Side-chain preferences of a minibinder against carboxy-S-adenosyl-L-methionine synthase

The target is carboxy-S-adenosyl-L-methionine synthase from Pseudomonas putida: MSKQPDRLFSQPLEQVPDFVFNEDVVRVFPDMIKRSVPGYPTIVENLGVLAARFAQPGTALYDLGASLGAVTQSLRRHVRSDGCRVIAVDNSAAMVERCRQYLTAQDSMFQELLPVQVLEADILALPFEPASVVAMNFTLQFIAPDQRLELLGRIRQALLPGGALILSEKLRFADEQEQDLLNELHLDFKRANGYSELEIAQKRSAIENVMKPDTLETHQERLRAAGFSKVVPWFQCLNFASLIALP

The starting design is a 64-residue minibinder: GRRRIYIFLFELIDEDGNPYVVAIFIVIDLETGEIVIHILEAPADDEDFQTYLDSVEIQRRRQQ

The binder meets the site with three strands, a loop and a helix. The helix begins among polar groups, including target Ser36, Tyr40 and Ser67, passes target Val44, Ala70 and Gln73, and ends near target Arg77. Target Met109 and Phe110 offer a hydrophobic patch to both strands and helix, while target Tyr102 touches the helix and the third strand.

Every gain, loss or tie described here is a computational estimate, as is every structure; none is measured. Each mutant is made from the incumbent, the best design so far, and compared with it. Mutations always refer to the binder.

1. D46N lowers predicted affinity. In the binder's loop, Asp46 forms a salt bridge with target Arg98. Asparagine has a similar shape but no charge, and the mutant cannot be placed reliably on the target. The charge may help to locate the loop in this particular background, although that need not hold in others.

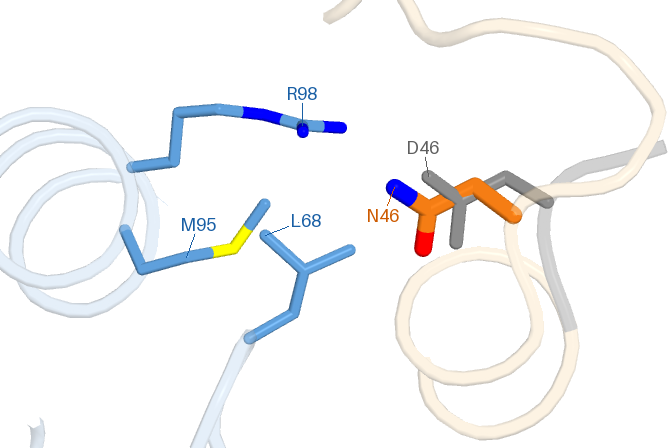
D46N is overlaid on the incumbent's pose near target Leu68, Met95 and Arg98, with the old side chain gray, the new one orange and target residues blue. Only one of the repeated predictions is pictured each time, with dashes for its possible hydrogen bonds; the text counts only contacts that most of the models share.

2. Y20Q with L40S is expected to hurt. Binder Tyr20, on the second strand, has no consistent partner, whereas Leu40, on the third, rests against target Gln101 and Tyr102. Serine would give up most of that nonpolar surface. This is a plausible cause, but the mutant's pose is uncertain and Y20Q could also affect the fold.

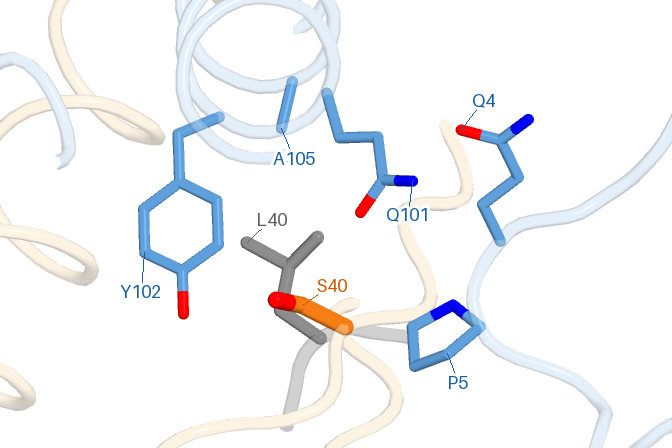
L40S is superimposed on the incumbent's pose beside target Gln101, Tyr102 and Ala105.

3. With F8Y and F25I, computed binding goes down. Phe8, on the binder's first strand, touches target Val20 and Val25, and Phe25, on its second, touches target Met109. No dependable complex emerges for the mutant. Either a hydroxyl among valines or a smaller side chain against methionine could be responsible.

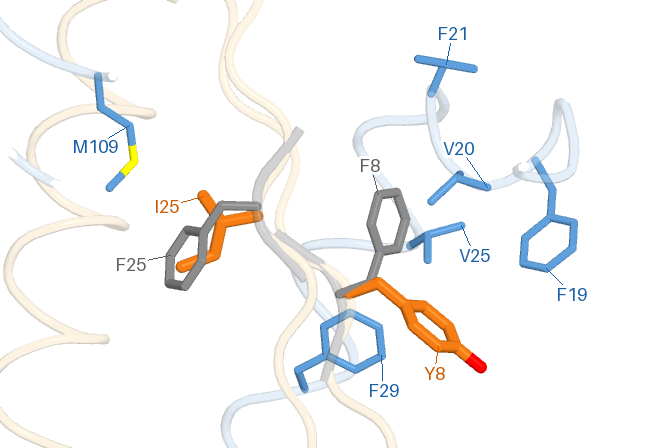
F8Y and F25I are overlaid on the incumbent's pose with target Val20, Val25 and Met109.

4. Predicted affinity is lower for F25W with Y52M. Tryptophan enlarges the binder side chain facing target Met109. Methionine replaces the binder's helical Tyr52, which lies against target Gln73 and Tyr102 and hydrogen-bonds to the latter's backbone. The new arrangement is unresolved, so crowding at one position and loss of a ring and hydroxyl at the other both remain possible causes.

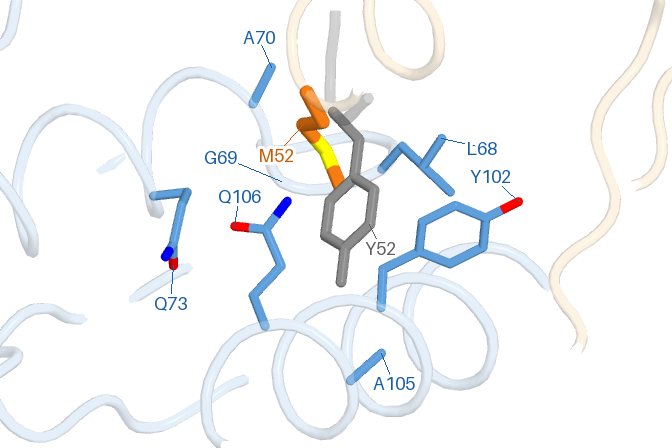
Y52M is shown with target Gln73, Tyr102 and Gln106.

5. L53A with D54L leaves computed binding about level. On the binder's helix, Leu53 contacts target Ile33, while the shorter alanine only grazes target Phe29. Binder position 54 exchanges a salt bridge with target Arg35 for nonpolar contact with target Pro41. Binder Tyr52 also gains a hydrogen bond to the backbone of target Gln106, and binder Asp46 loses its salt bridge. Gains and losses appear to cancel, and the incumbent stays.

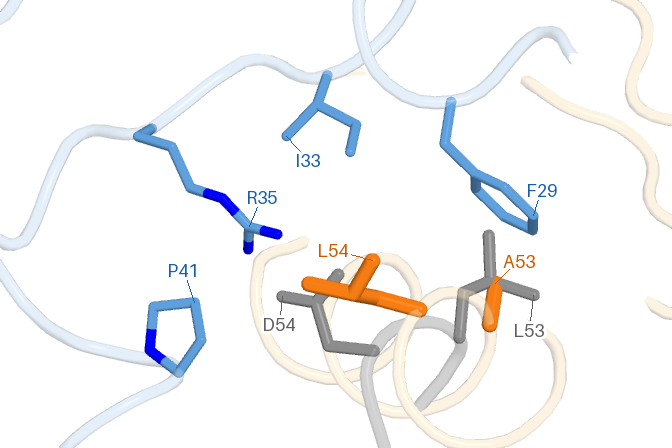
L53A and D54L appear among target Phe29, Ile33, Arg35 and Pro41.

6. D48L is expected to hurt binding. Early in the binder's helix, Asp48 hydrogen-bonds to target Tyr40 and Ser67 and touches target Leu68. A leucine side chain can make neither bond, and the mutant has no well-defined pose. This part of the site seems to need a polar partner.

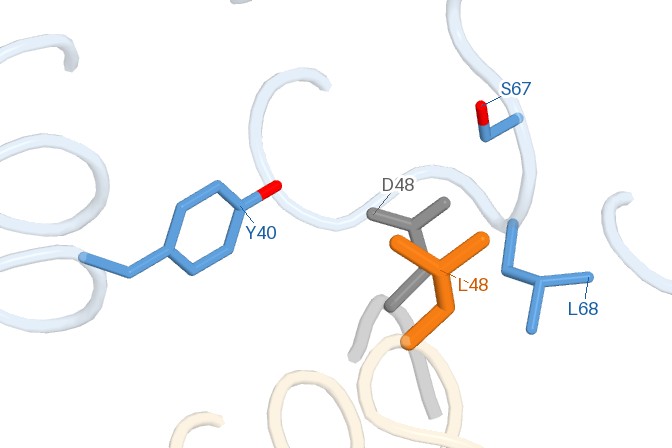
D48L is drawn beside target Tyr40, Ser67 and Leu68.

7. Computed binding goes down with F49L. The binder's helical Phe49 sits against target Tyr102, but where the mutant sits is unclear. Since leucine is also hydrophobic, the result suggests that the breadth or aromatic character of the ring matters.

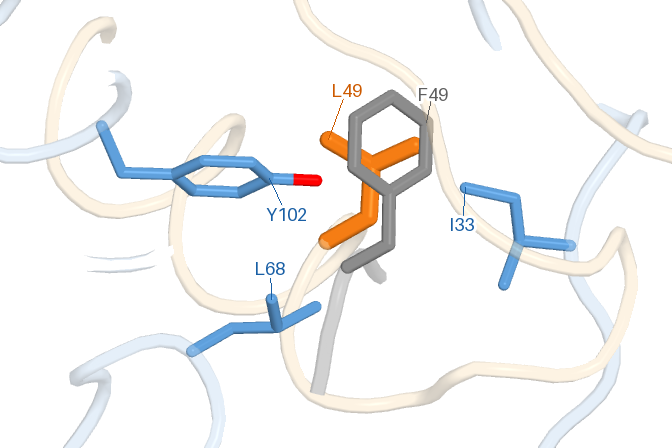
F49L is shown near target Ile33, Leu68 and Tyr102.

8. Y6L with Q59L gives higher predicted affinity. On the binder's first strand, Tyr6 only brushes target Val20 and Val26, whereas leucine settles against target Asp24. Late in the helix, binder Gln59 contacts target Arg77 and Phe110; leucine instead meets target Phe110 and Leu113, a natural hydrophobic match.

Binder Ile58 now touches target Arg77, and binder Arg62 trades a close approach to that residue's positive charge for a hydrogen bond to its backbone. Binder Glu47 and Thr51 lose packing against target Ser36 and Val44, respectively. Neither mutation can be credited alone, and both enter the new incumbent.

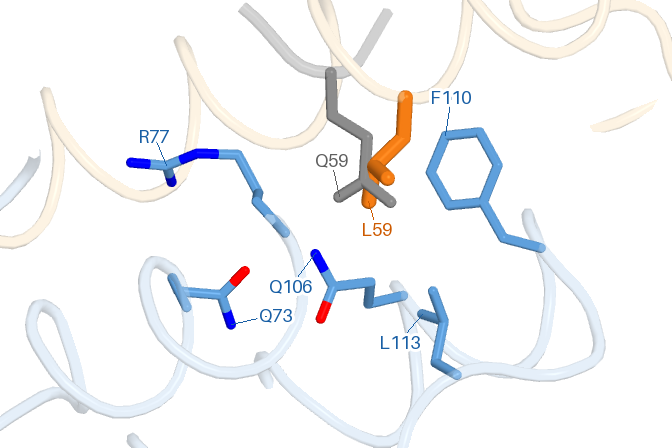
Q59L is drawn with target Arg77, Phe110 and Leu113.

9. For I5L with L12F, predicted affinity is lower. Both lie on the binder's first strand. Its Ile5 reaches target Met109 and Phe110, but leucine keeps only the methionine, and position 12 has no persistent contact in either form. Binder Glu47 and Asp48 also lose packing against target Val37 and Ala70, respectively. Isoleucine's branching may fit the patch better, though an indirect effect of L12F is possible.

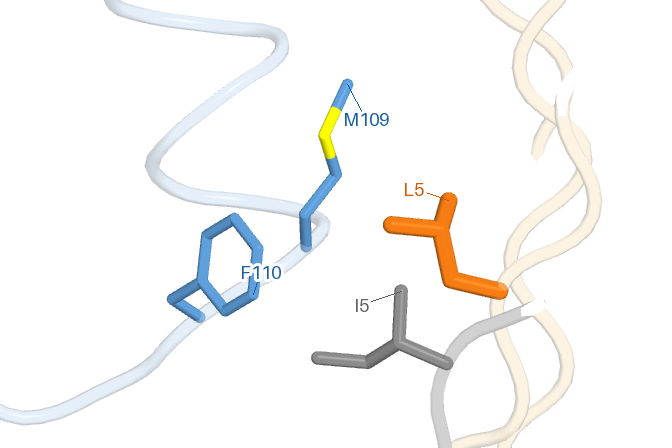
I5L is shown against target Met109 and Phe110.

10. L40E with D54S sends computed binding sharply down. Glutamate puts a charge where binder Leu40 covers target Gln101 and Tyr102, while binder Asp54 only skims target Arg35 in this incumbent. The mutant yields no trustworthy pose. Together with mutant 2, it suggests that position 40 favors a nonpolar residue, although neither isolates that position.

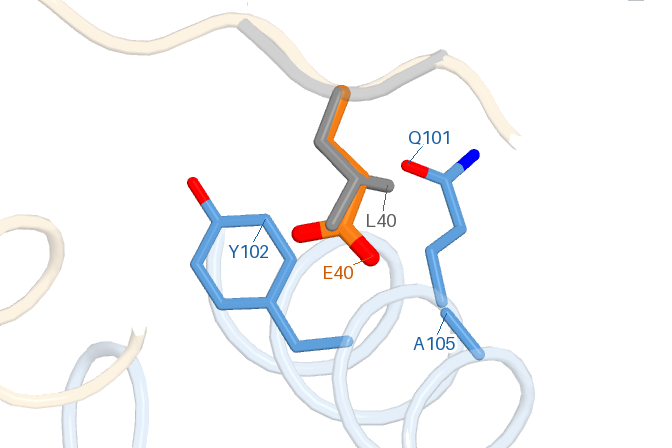
L40E is overlaid on the incumbent's pose by target Gln101, Tyr102 and Ala105.

11. D54Q with I58E is expected to hurt greatly. On the binder's helix, Asp54 has little contact to lose, but Ile58 lies against target Arg77. Glutamate might seem a good partner for arginine, yet no reliable complex supports such a pairing. Isoleucine's nonpolar contact may matter more, though the effect of D54Q cannot be separated.

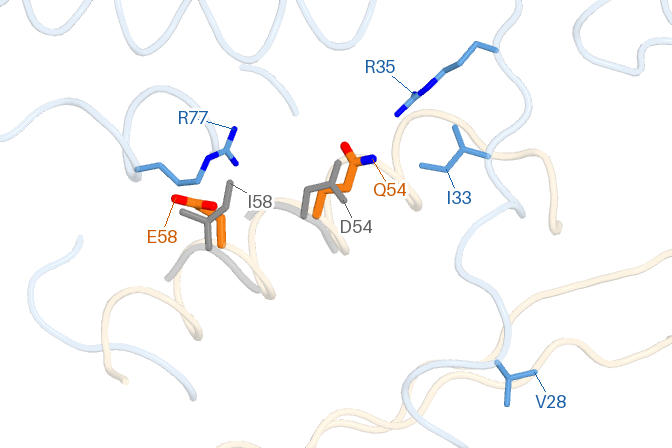
D54Q and I58E appear with target Arg35 and Arg77.

12. Predicted affinity is essentially unchanged by A44W with S55D. In the binder's loop, tryptophan keeps alanine's backbone hydrogen bond with target Lys34 and adds packing against target Lys34, Tyr195 and Glu199. Binder Ser55, on the helix, touches target Gln73 and Arg77 and hydrogen-bonds to the latter. Aspartate forms a salt bridge with that arginine but lies near the negative target Glu45. Binder Arg62 also loses its bond to the backbone of target Arg77 and again approaches its charge. Repulsion may offset the added contacts, and neither mutation is kept.

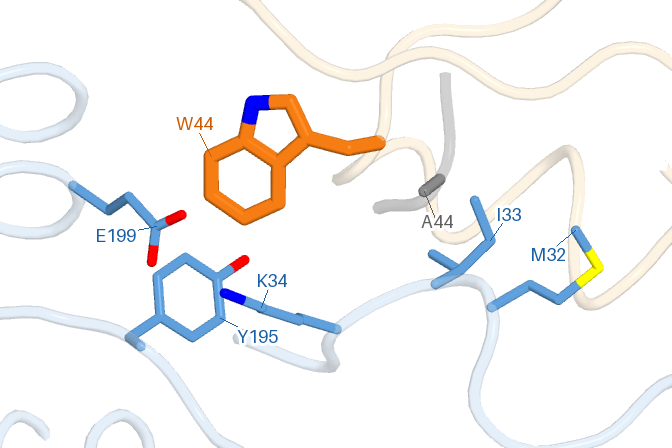
A44W is shown beside target Lys34, Tyr195 and Glu199.

13. With D46N and Q50Y, computed binding goes up. Binder Asn46 gives up the salt bridge to target Arg98 and only just reaches target Leu68. On the helix, binder Gln50 contacts target Ile33 and Arg35, whereas tyrosine rests on the isoleucine alone. The pose shifts, bringing binder Ile7, Asp45 and Thr51 against target Val25, Lys34 and Val44, respectively. Binder Leu9 leaves target Met32, and binder Ser55 leaves target Gln73.

D46N alone lowers predicted affinity in the starting design, so a ring against target Ile33 is an attractive explanation. However, the background has changed and Q50Y is not tested alone. Both mutations are carried forward.

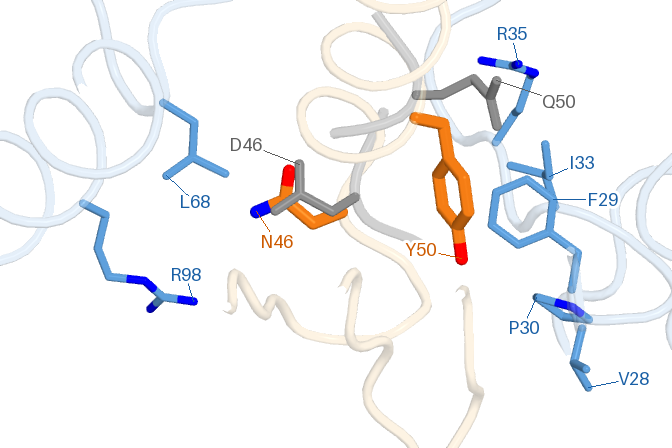
D46N and Q50Y are drawn with target Ile33, Arg35, Leu68 and Arg98.

14. I5R makes predicted affinity much lower. A long, charged side chain replaces the binder isoleucine that lies against target Met109 and Phe110, and no convincing pose results. The likely cause is the cost of placing charge on a hydrophobic patch. Mutant 9 hints that shape matters here as well.

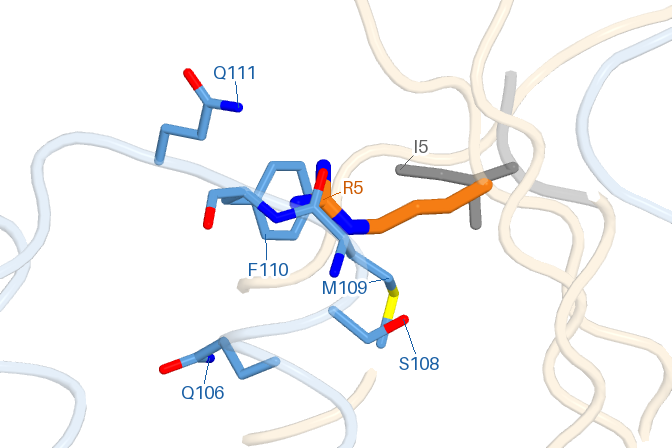
I5R is superimposed on the incumbent's pose near target Met109 and Phe110.

15. Computed binding falls steeply for R3Y with S55A. Arg3, on the binder's first strand, hydrogen-bonds to the backbone of target Ser108, and binder Ser55 now bonds to target Arg77 and Gln106. Alanine lacks the hydroxyl, and tyrosine may not reproduce arginine's reach. With the mutant's placement in doubt, either loss could explain the result.

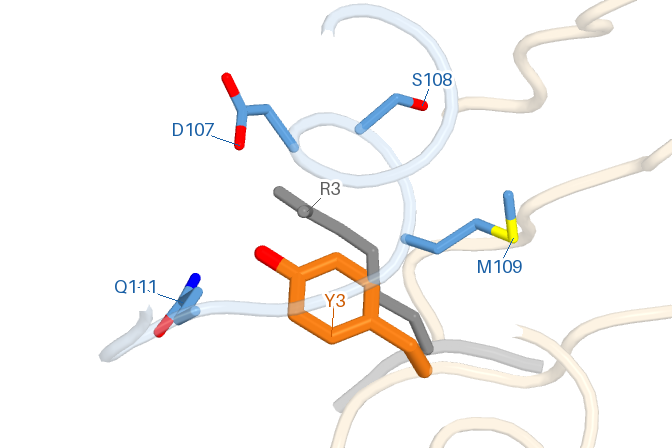
R3Y is overlaid on the incumbent's pose beside target Asp107, Ser108 and Met109.

16. Y50L with L53R is expected to hurt severely. On the binder's helix, Tyr50 covers target Ile33 and Leu53 now meets target Phe29. The mutations remove a ring and bring a charge to this nonpolar surface, and the mutant cannot be positioned with confidence. Since alanine at position 53 is tolerated in mutant 5, arginine's charge or bulk may matter more than the missing leucine, but Y50L could also be responsible.

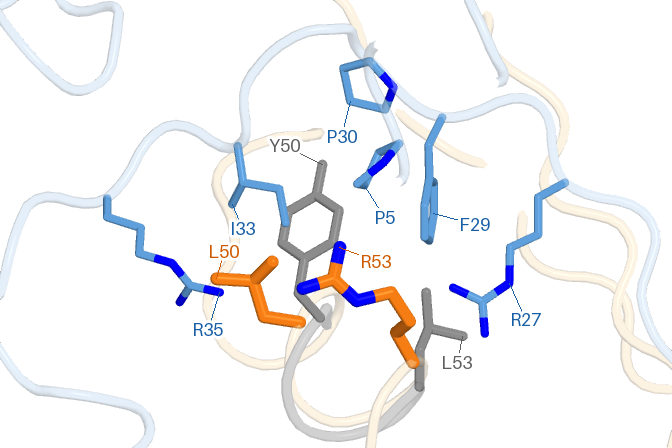
Y50L and L53R are laid over the incumbent's pose near target Phe29, Ile33 and Arg35.

17. Predicted affinity is higher with T51Y. The binder's helical Thr51 touches target Val44 and Ala70. Tyrosine keeps both, extends to target Glu45, Gln73 and Ser74, and hydrogen-bonds to target Glu45, Ser74 and Arg77. Its ring seems to fill space that threonine leaves open while carrying a hydroxyl to polar partners. As the pose shifts, binder Ser55 gains packing against target Arg77, binder His38 loses packing against target Ser108, and binder Tyr52 and Ser55 lose their hydrogen bonds to target Gln106. The mutation is kept.

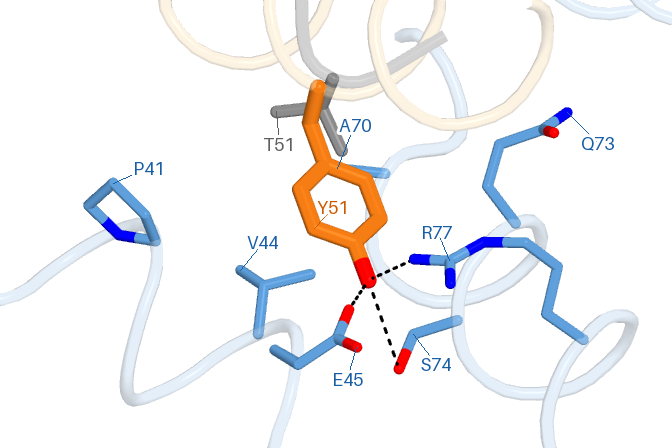
T51Y is shown among target Val44, Glu45, Ala70, Gln73, Ser74 and Arg77.

The best design overall carries Y6L, D46N, Q50Y, T51Y and Q59L. Its interface is confidently modelled, and its predicted affinity is far higher than that of the starting design. Its sequence is: GRRRILIFLFELIDEDGNPYVVAIFIVIDLETGEIVIHILEAPADNEDFYYYLDSVEILRRRQQ

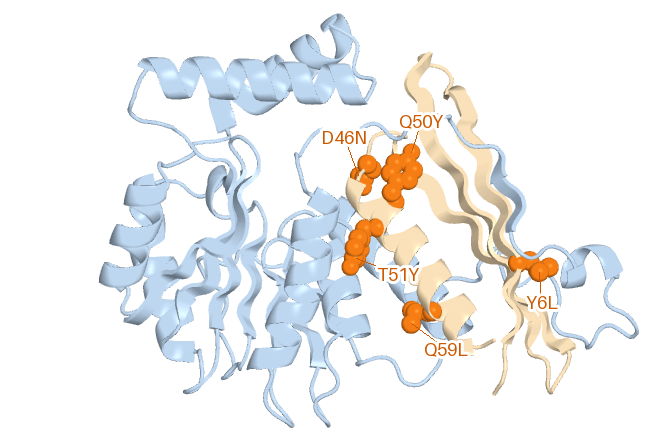
The final complex shows the target in pale blue and the binder in pale orange, with side chains that differ from the start as orange spheres.

The predictions favor a binder whose helix combines aromatic contact with well-placed polar groups. Single mutations give the clearest evidence: binder Asp48 for hydrogen bonds to target Tyr40 and Ser67, binder Phe49 against target Tyr102, and binder Tyr51 reaching from target Val44 and Ala70 to the polar residues beyond. Paired mutations lend weaker support to binder Tyr50 on target Ile33, binder Tyr52 and Leu40 on target Tyr102, and binder Ser55 and Ile58 beside target Arg77.

At the patch formed by target Met109, Phe110 and Leu113, the predictions favor nonpolar side chains of fitting shape, notably binder Ile5 and probably binder Phe25 and Leu59. In the final model, binder Ile7 and Leu9 also pair through their backbones with the target segment from Asp24 to Val28, although neither is varied. The predictions argue against putting charge in place of nonpolar contacts, shrinking the interface's aromatic residues, or removing the hydrogen-bonding groups at binder positions 48 and 55. Salt bridges alone are a poor guide, since one is gained with no net benefit and another is lost while computed binding goes up.